Client: The site I want to understand has a phenylalanine at the end of a helical stretch rich in leucine and valine. It belongs to a DUF2247 family protein from Psychrobacter, possibly one domain of it.

The target sequence is: MKGIDIPFSFLQQHSVILSAEEISFAIRYELIDLRELANIVDKSLVKYPNNESLLELAVNLLLDSFYIDTDIKPLSLISSDVNIDRNSVSSKWRYIILLWLYENMENSSVDYDRINKVYADFRYPVDMEKLISYMPAHDNTEKLGYDNILHNWRVYLDSYRHLIAS

The starting minibinder, 75 residues long, is: NEMREAQKERAELILEALSQYIEELLKEIVEVLKESRSGGSSDSEAAEQIEQKLDKIDHVPELADRLKEAKRKLQ

This is the structural model for those sequences.
């Protein structure tokens, strides 16, 4: 999922607050711009002020900006105590990514490729099966299939909105 | 500069959050002790829970000291 770089403004727009595990997942899989990480952590600390892993991340990030050049070592920021392998963490990020791609859709060819990559990267989750298209990119057939994919995409985003609910 | 001011404000917010975290851990220790005295948990279970929370409390002053040193250098 490299190169997505979901902006902090998008997370704010949708009122997405991330746990220490969810931030660590984003660092590990390069889902966010690390230059915005401090803003993301600050928002998370408002909701989770008693989380030691999040506090340690906040301190480490602040110190890194004072003492070390701009070459941040992303994996060194992650506390060893966080478990990023939980299904709830990956499911929430899958939703966030699909919401981001929906709001930044371009055309059927690009959007199919992006959705198919998410499907493969998250190991073929059943809840995405209606989003998967094998239709060739033809104008007269593409529009009919693409409209169906867009409908199912919206249905997915509505059905799983609770994954980003506060 | 504005970046240094933003970093000072962030440091103050983190120090306040560390203080609140210590306070919460102390409250949890008191609750563990109350449960042990009323027979809700064994002495060995209570001691283990308290030790885990004390380990966390020992780590927080280290984070706070690192942050205070960084704040001093901003001045």
């Amino acid at each position: 999922m490299k190169g997505i770089d979901i902006p902090f403004s998008f997370l704010q727009q949708h009122s997405v607050i991330l746990s220490a595990e969810e931030i660590s997942f984003a660092i590990r899989y390069e889902l966010i711009d690390l230059r915005e990480l401090a803003n993301i952590v600050d928002k998370s600390l408002v909701k989770y002020p008693n989380n030691e892993s999040l506090l340690e991340l906040a301190v480490n990030l602040l110190l890194d900006s004072f003492y070390i050049d701009t070459d941040i070592k992303p994996l060194s920021l992650i506390s060893s105590d966080v478990n990023i392998d939980r299904n709830s963490v990956s499911s929430k990020w899958r939703y966030i990514i699909l919401l981001w791609l929906y709001e930044n859709m371009e055309n059927s060819s690009v959007d199919y490729d992006r959705i198919n990559k998410v499907y493969a990267d998250f190991r073929y989750p059943v809840d995405m099966e209606k989003l998967i298209s094998y239709m060739p990119a033809h104008d007269n057939t593409e529009k009919l299939g693409y409209d169906n994919i867009l409908h199912n995409w919206r249905v997915y985003l509505d059905s799983y909105r609770h994954l980003i609910a506060s | 500069n504005e970046m240094r001011e933003a970093q000072k404000e962030r440091a103050e917010l983190i120090l306040e959050a560390l203080s609140q975290y210590i306070e919460e851990l102390l409250k949890e220790i008191v609750e563990v002790l109350k449960e042990s005295r009323s027979g809700g948990s064994s002495d060995s279970e209570a001691a283990e829970q308290i030790e885990q929370k004390l380990d966390k409390i020992d780590h927080v002053p280290e984070l706070a000291d690192r942050l205070k040193e960084a704040k001093r250098k901003l001045q």

How do they meet?

Consultant: All structures and binding effects here come from computer prediction, not laboratory measurement. The binder lays two helices across the target's nonpolar L55, A58, V59, L62, L63 and that phenylalanine, F66. The target's acidic D42, E52 and E56 lie alongside. Each round changes the binder and is compared with the baseline, the best design so far.

Client: The first round is A70→D with L74→V. Both old residues touch target F66, and A70 also meets target L63. What happens?

Consultant: The pair ranks lower, with no reliable binding pose. A charge beside nonpolar side chains may be costly, but the two changes aren't separated.

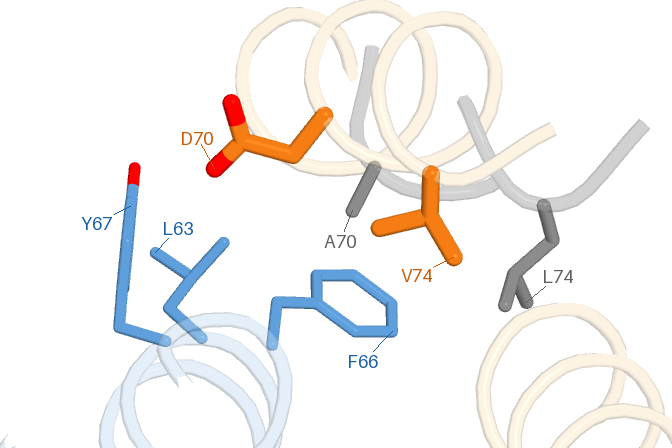
A70→D and L74→V near target L63, F66 and Y67, with old side chains gray, new ones orange and target residues blue. The close-ups each come from a single predicted structure, whose polar contacts are dashed; the description keeps to bonds found in a majority of the models.

Client: What about E24→Y, where the glutamate rests against the target's loop residue N50?

Consultant: It comes out ahead in the prediction and becomes the baseline. Tyrosine also rests on N50, though binder R10 loses touch with target A38. The ring probably offers a broader surface while removing a negative charge near an acidic site.

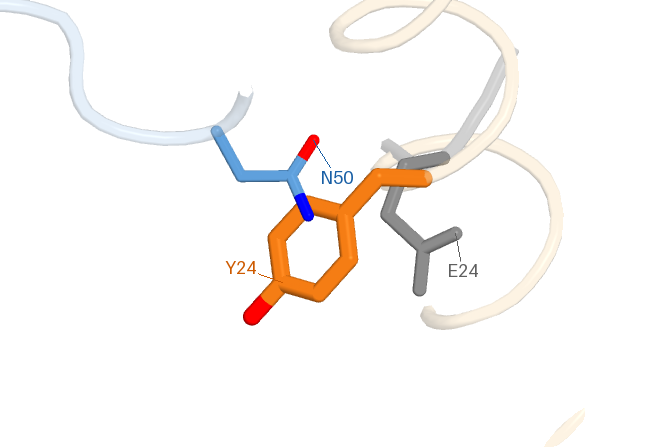
E24→Y beside target N50.

Client: Next come K8→I and H59→K. K8 has no steady target contact, while H59 lies against target E52.

Consultant: The calculation favors them, and both carry forward. I8 stays off the interface, but K59 forms a salt bridge with E52, plausibly the source of the gain. Binder K56 also reaches E52, and R10 hydrogen-bonds to target N39.

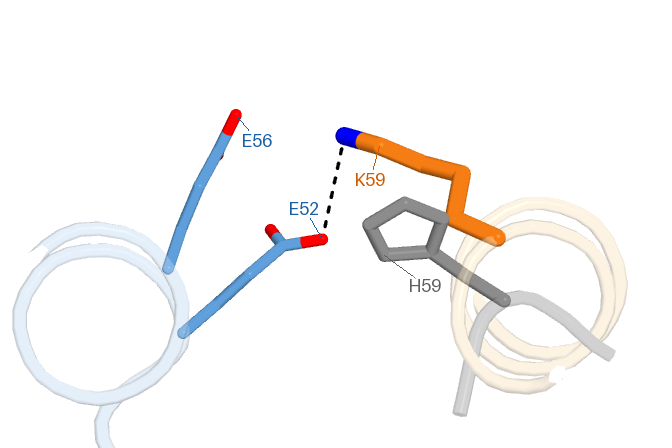
H59→K near target E52 and E56.

Client: And L18→M, Y24→F and K56→R? The old residues touch target L55, N50 and E52, respectively.

Consultant: That variant is predicted to bind more weakly. M18 and F24 keep the same partners, but R56 only grazes E52. Binder K59 loses its salt bridge and R10 its hydrogen bond to N39. Those losses may outweigh some new packing elsewhere.

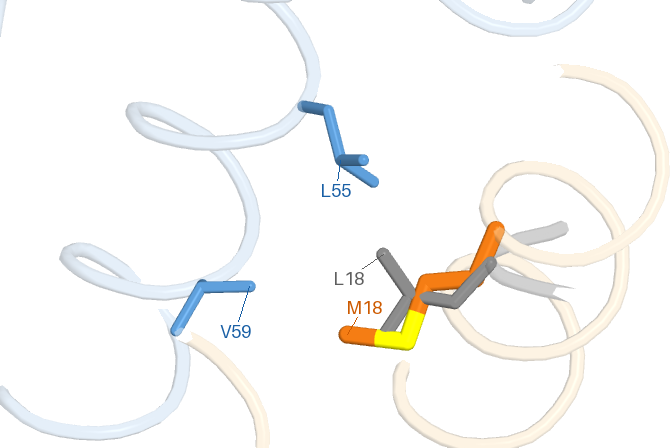
L18→M near target L55 and V59.

Client: How about L67→Y with A70→E? L67 sits against target L62 and L63, and A70 against F66.

Consultant: They fall far behind, and the prediction finds no dependable pose. Tyrosine may crowd the interface. This is also another acid at position 70, which suggests charge suits that nonpolar spot poorly, though neither acid appears alone.

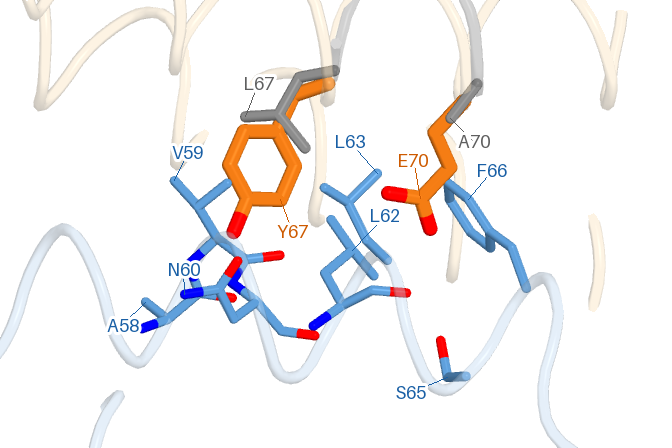
L67→Y and A70→E, laid onto the baseline's pose near target V59, L62, L63 and F66.

Client: Then there are A17→L and L63→M. A17 just brushes target L55, and the binder's L63 touches target V59.

Consultant: Together they rank higher and join the baseline. L17 reaches target L45, while M63 spans E56 and V59. The longer side chains probably bury more nonpolar surface, enough to offset R10 losing its hydrogen bond to N39.

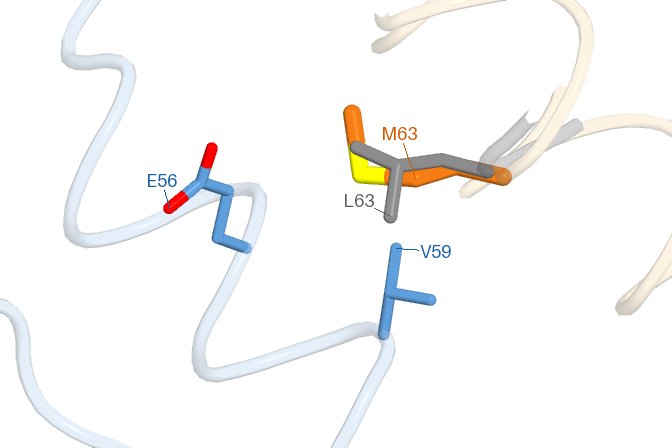
L63→M beside target E56 and V59.

Client: Consider Q7→V, Y21→S and K56→R. Q7 touches target L62 and F66 and hydrogen-bonds to S65. Y21 covers target N50, E52 and L55, and K56 meets E52.

Consultant: Predicted binding is much weaker. V7 keeps only F66, and S21 hardly reaches the tyrosine's partners. R56 still touches E52, but K59 loses its salt bridge, as it does in the other R56 variant. Removing the large ring is a likely cause, with the other changes possibly contributing.

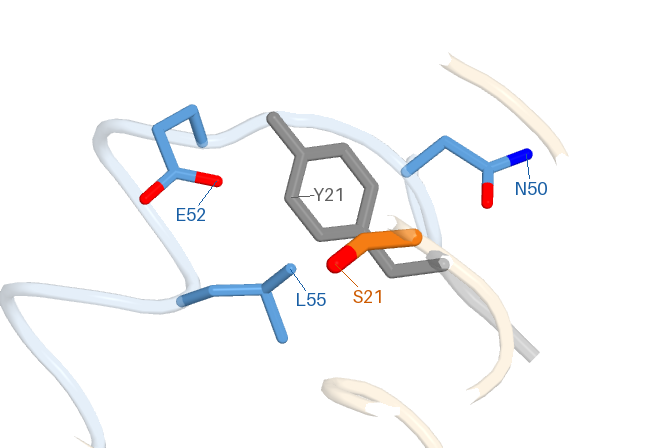
Y21→S near target N50, E52 and L55.

Client: What follows from L13→T, I14→V and K56→S? L13 has no lasting target contact, I14 lies on target A58 and L62, and K56 touches E52.

Consultant: This set is predicted to bind more tightly, so all three stay. T13 remains off the interface, V14 keeps both partners, and S56 hydrogen-bonds to E52. Binder Y21 now bonds to E52 too, and L17 reaches target L55, although L67 loses some packing. Smaller side chains may let the helices settle better, but no single change can take the credit.

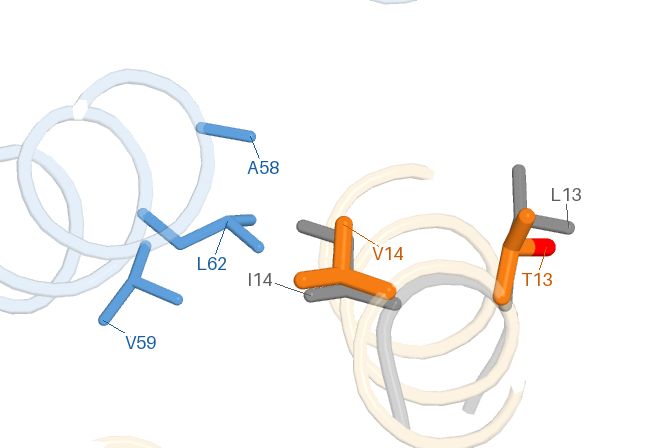
I14→V and L13→T, with target A58, V59 and L62.

Client: Now Q7→N with M63→L. Q7 bonds to target S65 and touches F66, while M63 covers target E56 and V59.

Consultant: The ranking is about level, so the baseline stands. N7 keeps those contacts and adds target L62, and leucine meets the same partners as methionine. That hints that L17 supplies much of the earlier gain from A17→L with L63→M.

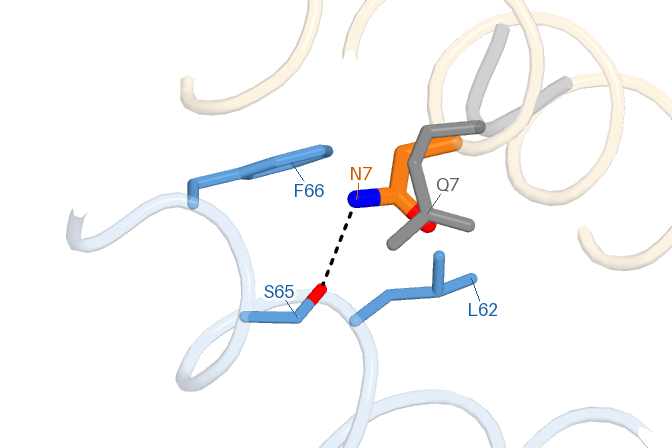
Q7→N near target L62, S65 and F66.

Client: Neither S19 nor V60 touches the target steadily. What do S19→A and V60→S do?

Consultant: The calculation strongly disfavors them and yields no trustworthy pose. Target contacts don't explain this. Perhaps V60 helps hold the binder's helices together, a job that small, polar serine would do poorly.

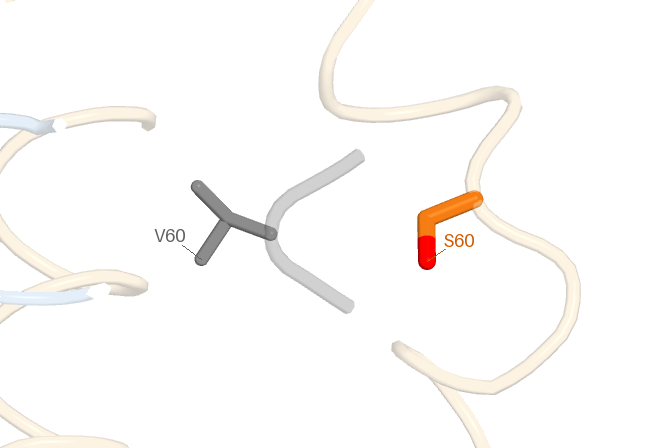
V60→S laid onto the baseline's pose, with no target residue close enough to draw.

Client: And S36→E with M63→L? S36 is off the interface, and M63 lies on target E56 and V59.

Consultant: The prediction is essentially unchanged, and neither is adopted. E36 makes no steady contact, and leucine again covers both of methionine's partners. Either nonpolar side chain seems adequate there.

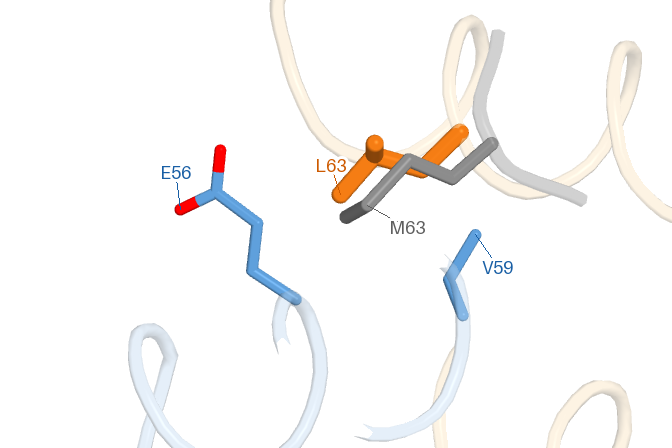
M63→L beside target E56 and V59.

Client: Take Q7→N, L33→I and D65→A. Of the old residues, only Q7 engages the target, at S65 and F66.

Consultant: They rank about the same, leaving the baseline in place. I33 and A65 stay clear of the target. N7 touches target L62 and F66 without the hydrogen bond to S65, so that bond looks dispensable.

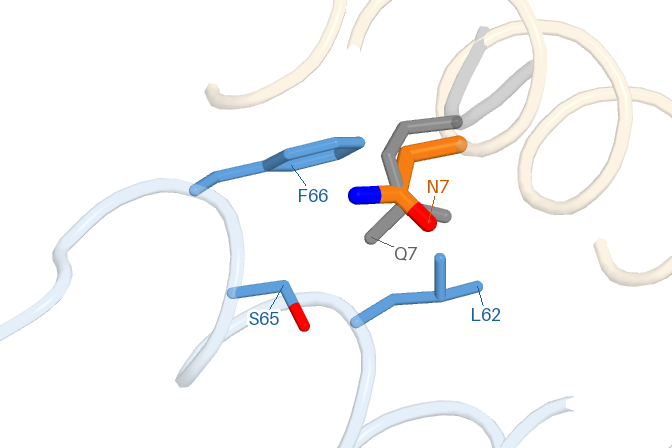
Q7→N with target L62, S65 and F66.

Client: What about Y21→P and M63→N? Y21 covers target N50, E52 and L55 and hydrogen-bonds to E52. M63 rests on E56 and V59.

Consultant: The variant ranks far lower, with no convincing pose. Proline removes the ring and tends to disrupt a helix, while asparagine puts a polar group where a nonpolar one meets V59. Either could be responsible.

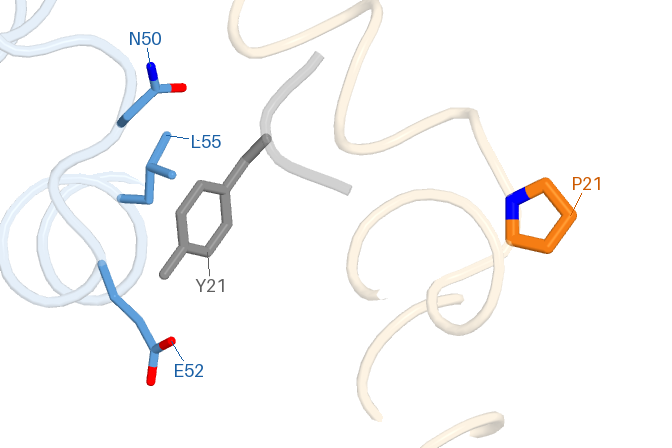
Y21→P laid onto the baseline's pose near target N50, E52 and L55.

Client: How does L33→I fare alone, given that L33 has no steady target contact?

Consultant: It makes no real difference to the prediction and isn't kept. Isoleucine also stays away from the target and presumably fills much the same space.

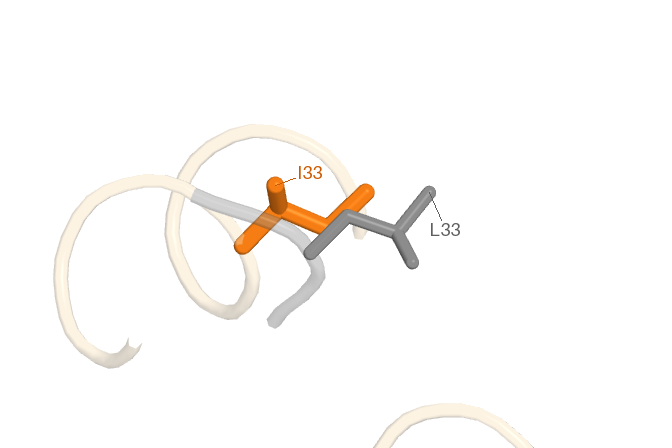
L33→I, with no target residue near enough to show.

Client: And L74→A, where the leucine leans on target F66?

Consultant: It roughly ties with the baseline, which remains. Alanine still touches F66, and binder I8 now does too, while Q7 loses its bond to S65. Bulk seems unnecessary at 74, which points toward A70→D as the likelier problem in the first round.

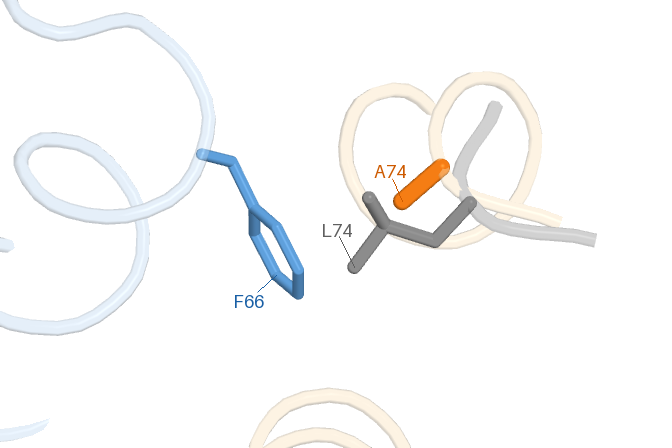
L74→A beside target F66.

Client: Next are K59→L and R66→E. K59 forms salt bridges with target E52 and E56, and the binder's R66 lies against target L63.

Consultant: They come out far behind in the prediction, without a credible pose. Leucine cannot form those bridges, and glutamate adds negative charge facing an acidic target. Poorer charge matching is the likely reason, though the blame can't be divided.

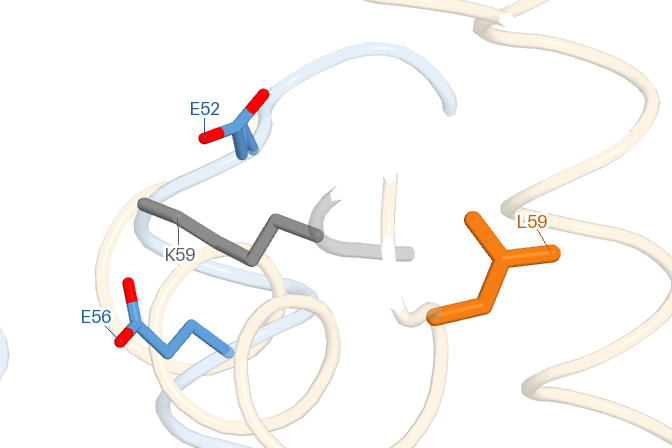
K59→L laid onto the baseline's pose near target E52 and E56.

Client: What of R10→M with L17→F? R10 touches target A38, D42 and L62 and makes a salt bridge with D42. L17 meets target L45 and L55.

Consultant: The pair is disfavored by the calculation. M10 keeps A38 and L62 but loses D42. F17 retains L45 and trades L55 for target V46 and P49. The ring's new contacts apparently don't make up for what is lost.

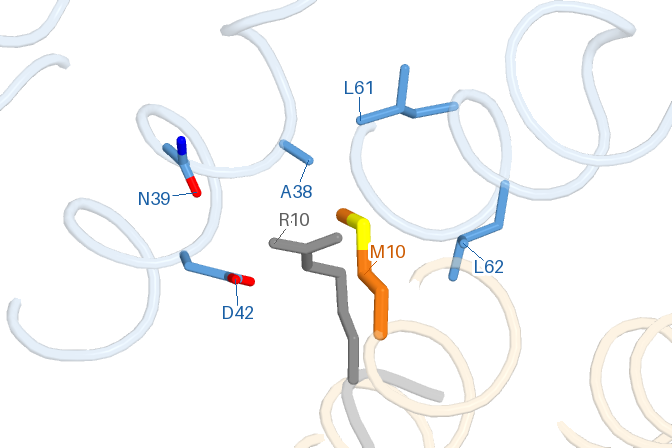
R10→M near target A38, N39, D42, L61 and L62.

Client: Which design is best overall?

Consultant: The baseline carrying K8→I, L13→T, I14→V, A17→L, E24→Y, K56→S, H59→K and L63→M. It ranks far higher than the start, and its interface is predicted with confidence.

Its sequence is: NEMREAQIERAETVLELLSQYIEYLLKEIVEVLKESRSGGSSDSEAAEQIEQKLDSIDKVPEMADRLKEAKRKLQ

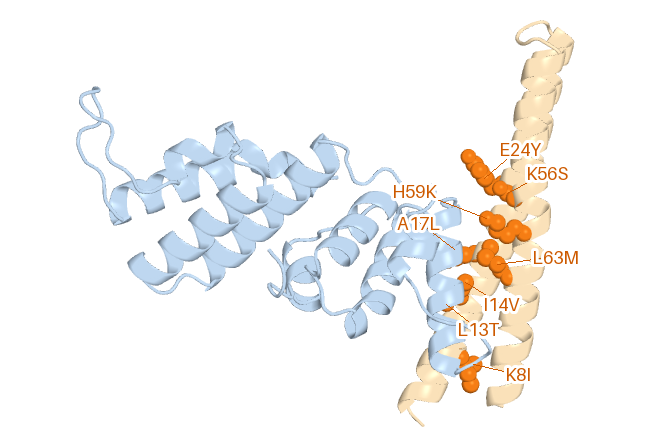
The final complex, with the target pale blue, the binder pale orange and side chains that differ from the start as orange spheres.

Client: So what does this target want from a binder?

Consultant: The predictions favor a nonpolar center with charged and hydrogen-bonding partners around it. Binder V14, L17 and L18 cover target A58, L62, L45 and L55. Methionine or leucine at binder position 63 covers target V59, and L67 meets L62. Binder A70 and either leucine or alanine at 74 sit against target F66, with glutamine or asparagine at 7 nearby.

Around that center, the predictions favor R10 opposite target D42, and K59 opposite E52 and E56. Binder S56 and Y21 hydrogen-bond to E52, while the rings of Y21 and Y24 rest against target N50.

They argue against acids at binder positions 66 and 70, arginine at 56, larger rings at 17 or 67, and losing Y21 or the positive charges at 10 and 59. Polar replacements at 60 and 63 also look risky. These warnings come from combined changes, so each is an inference about the individual residue.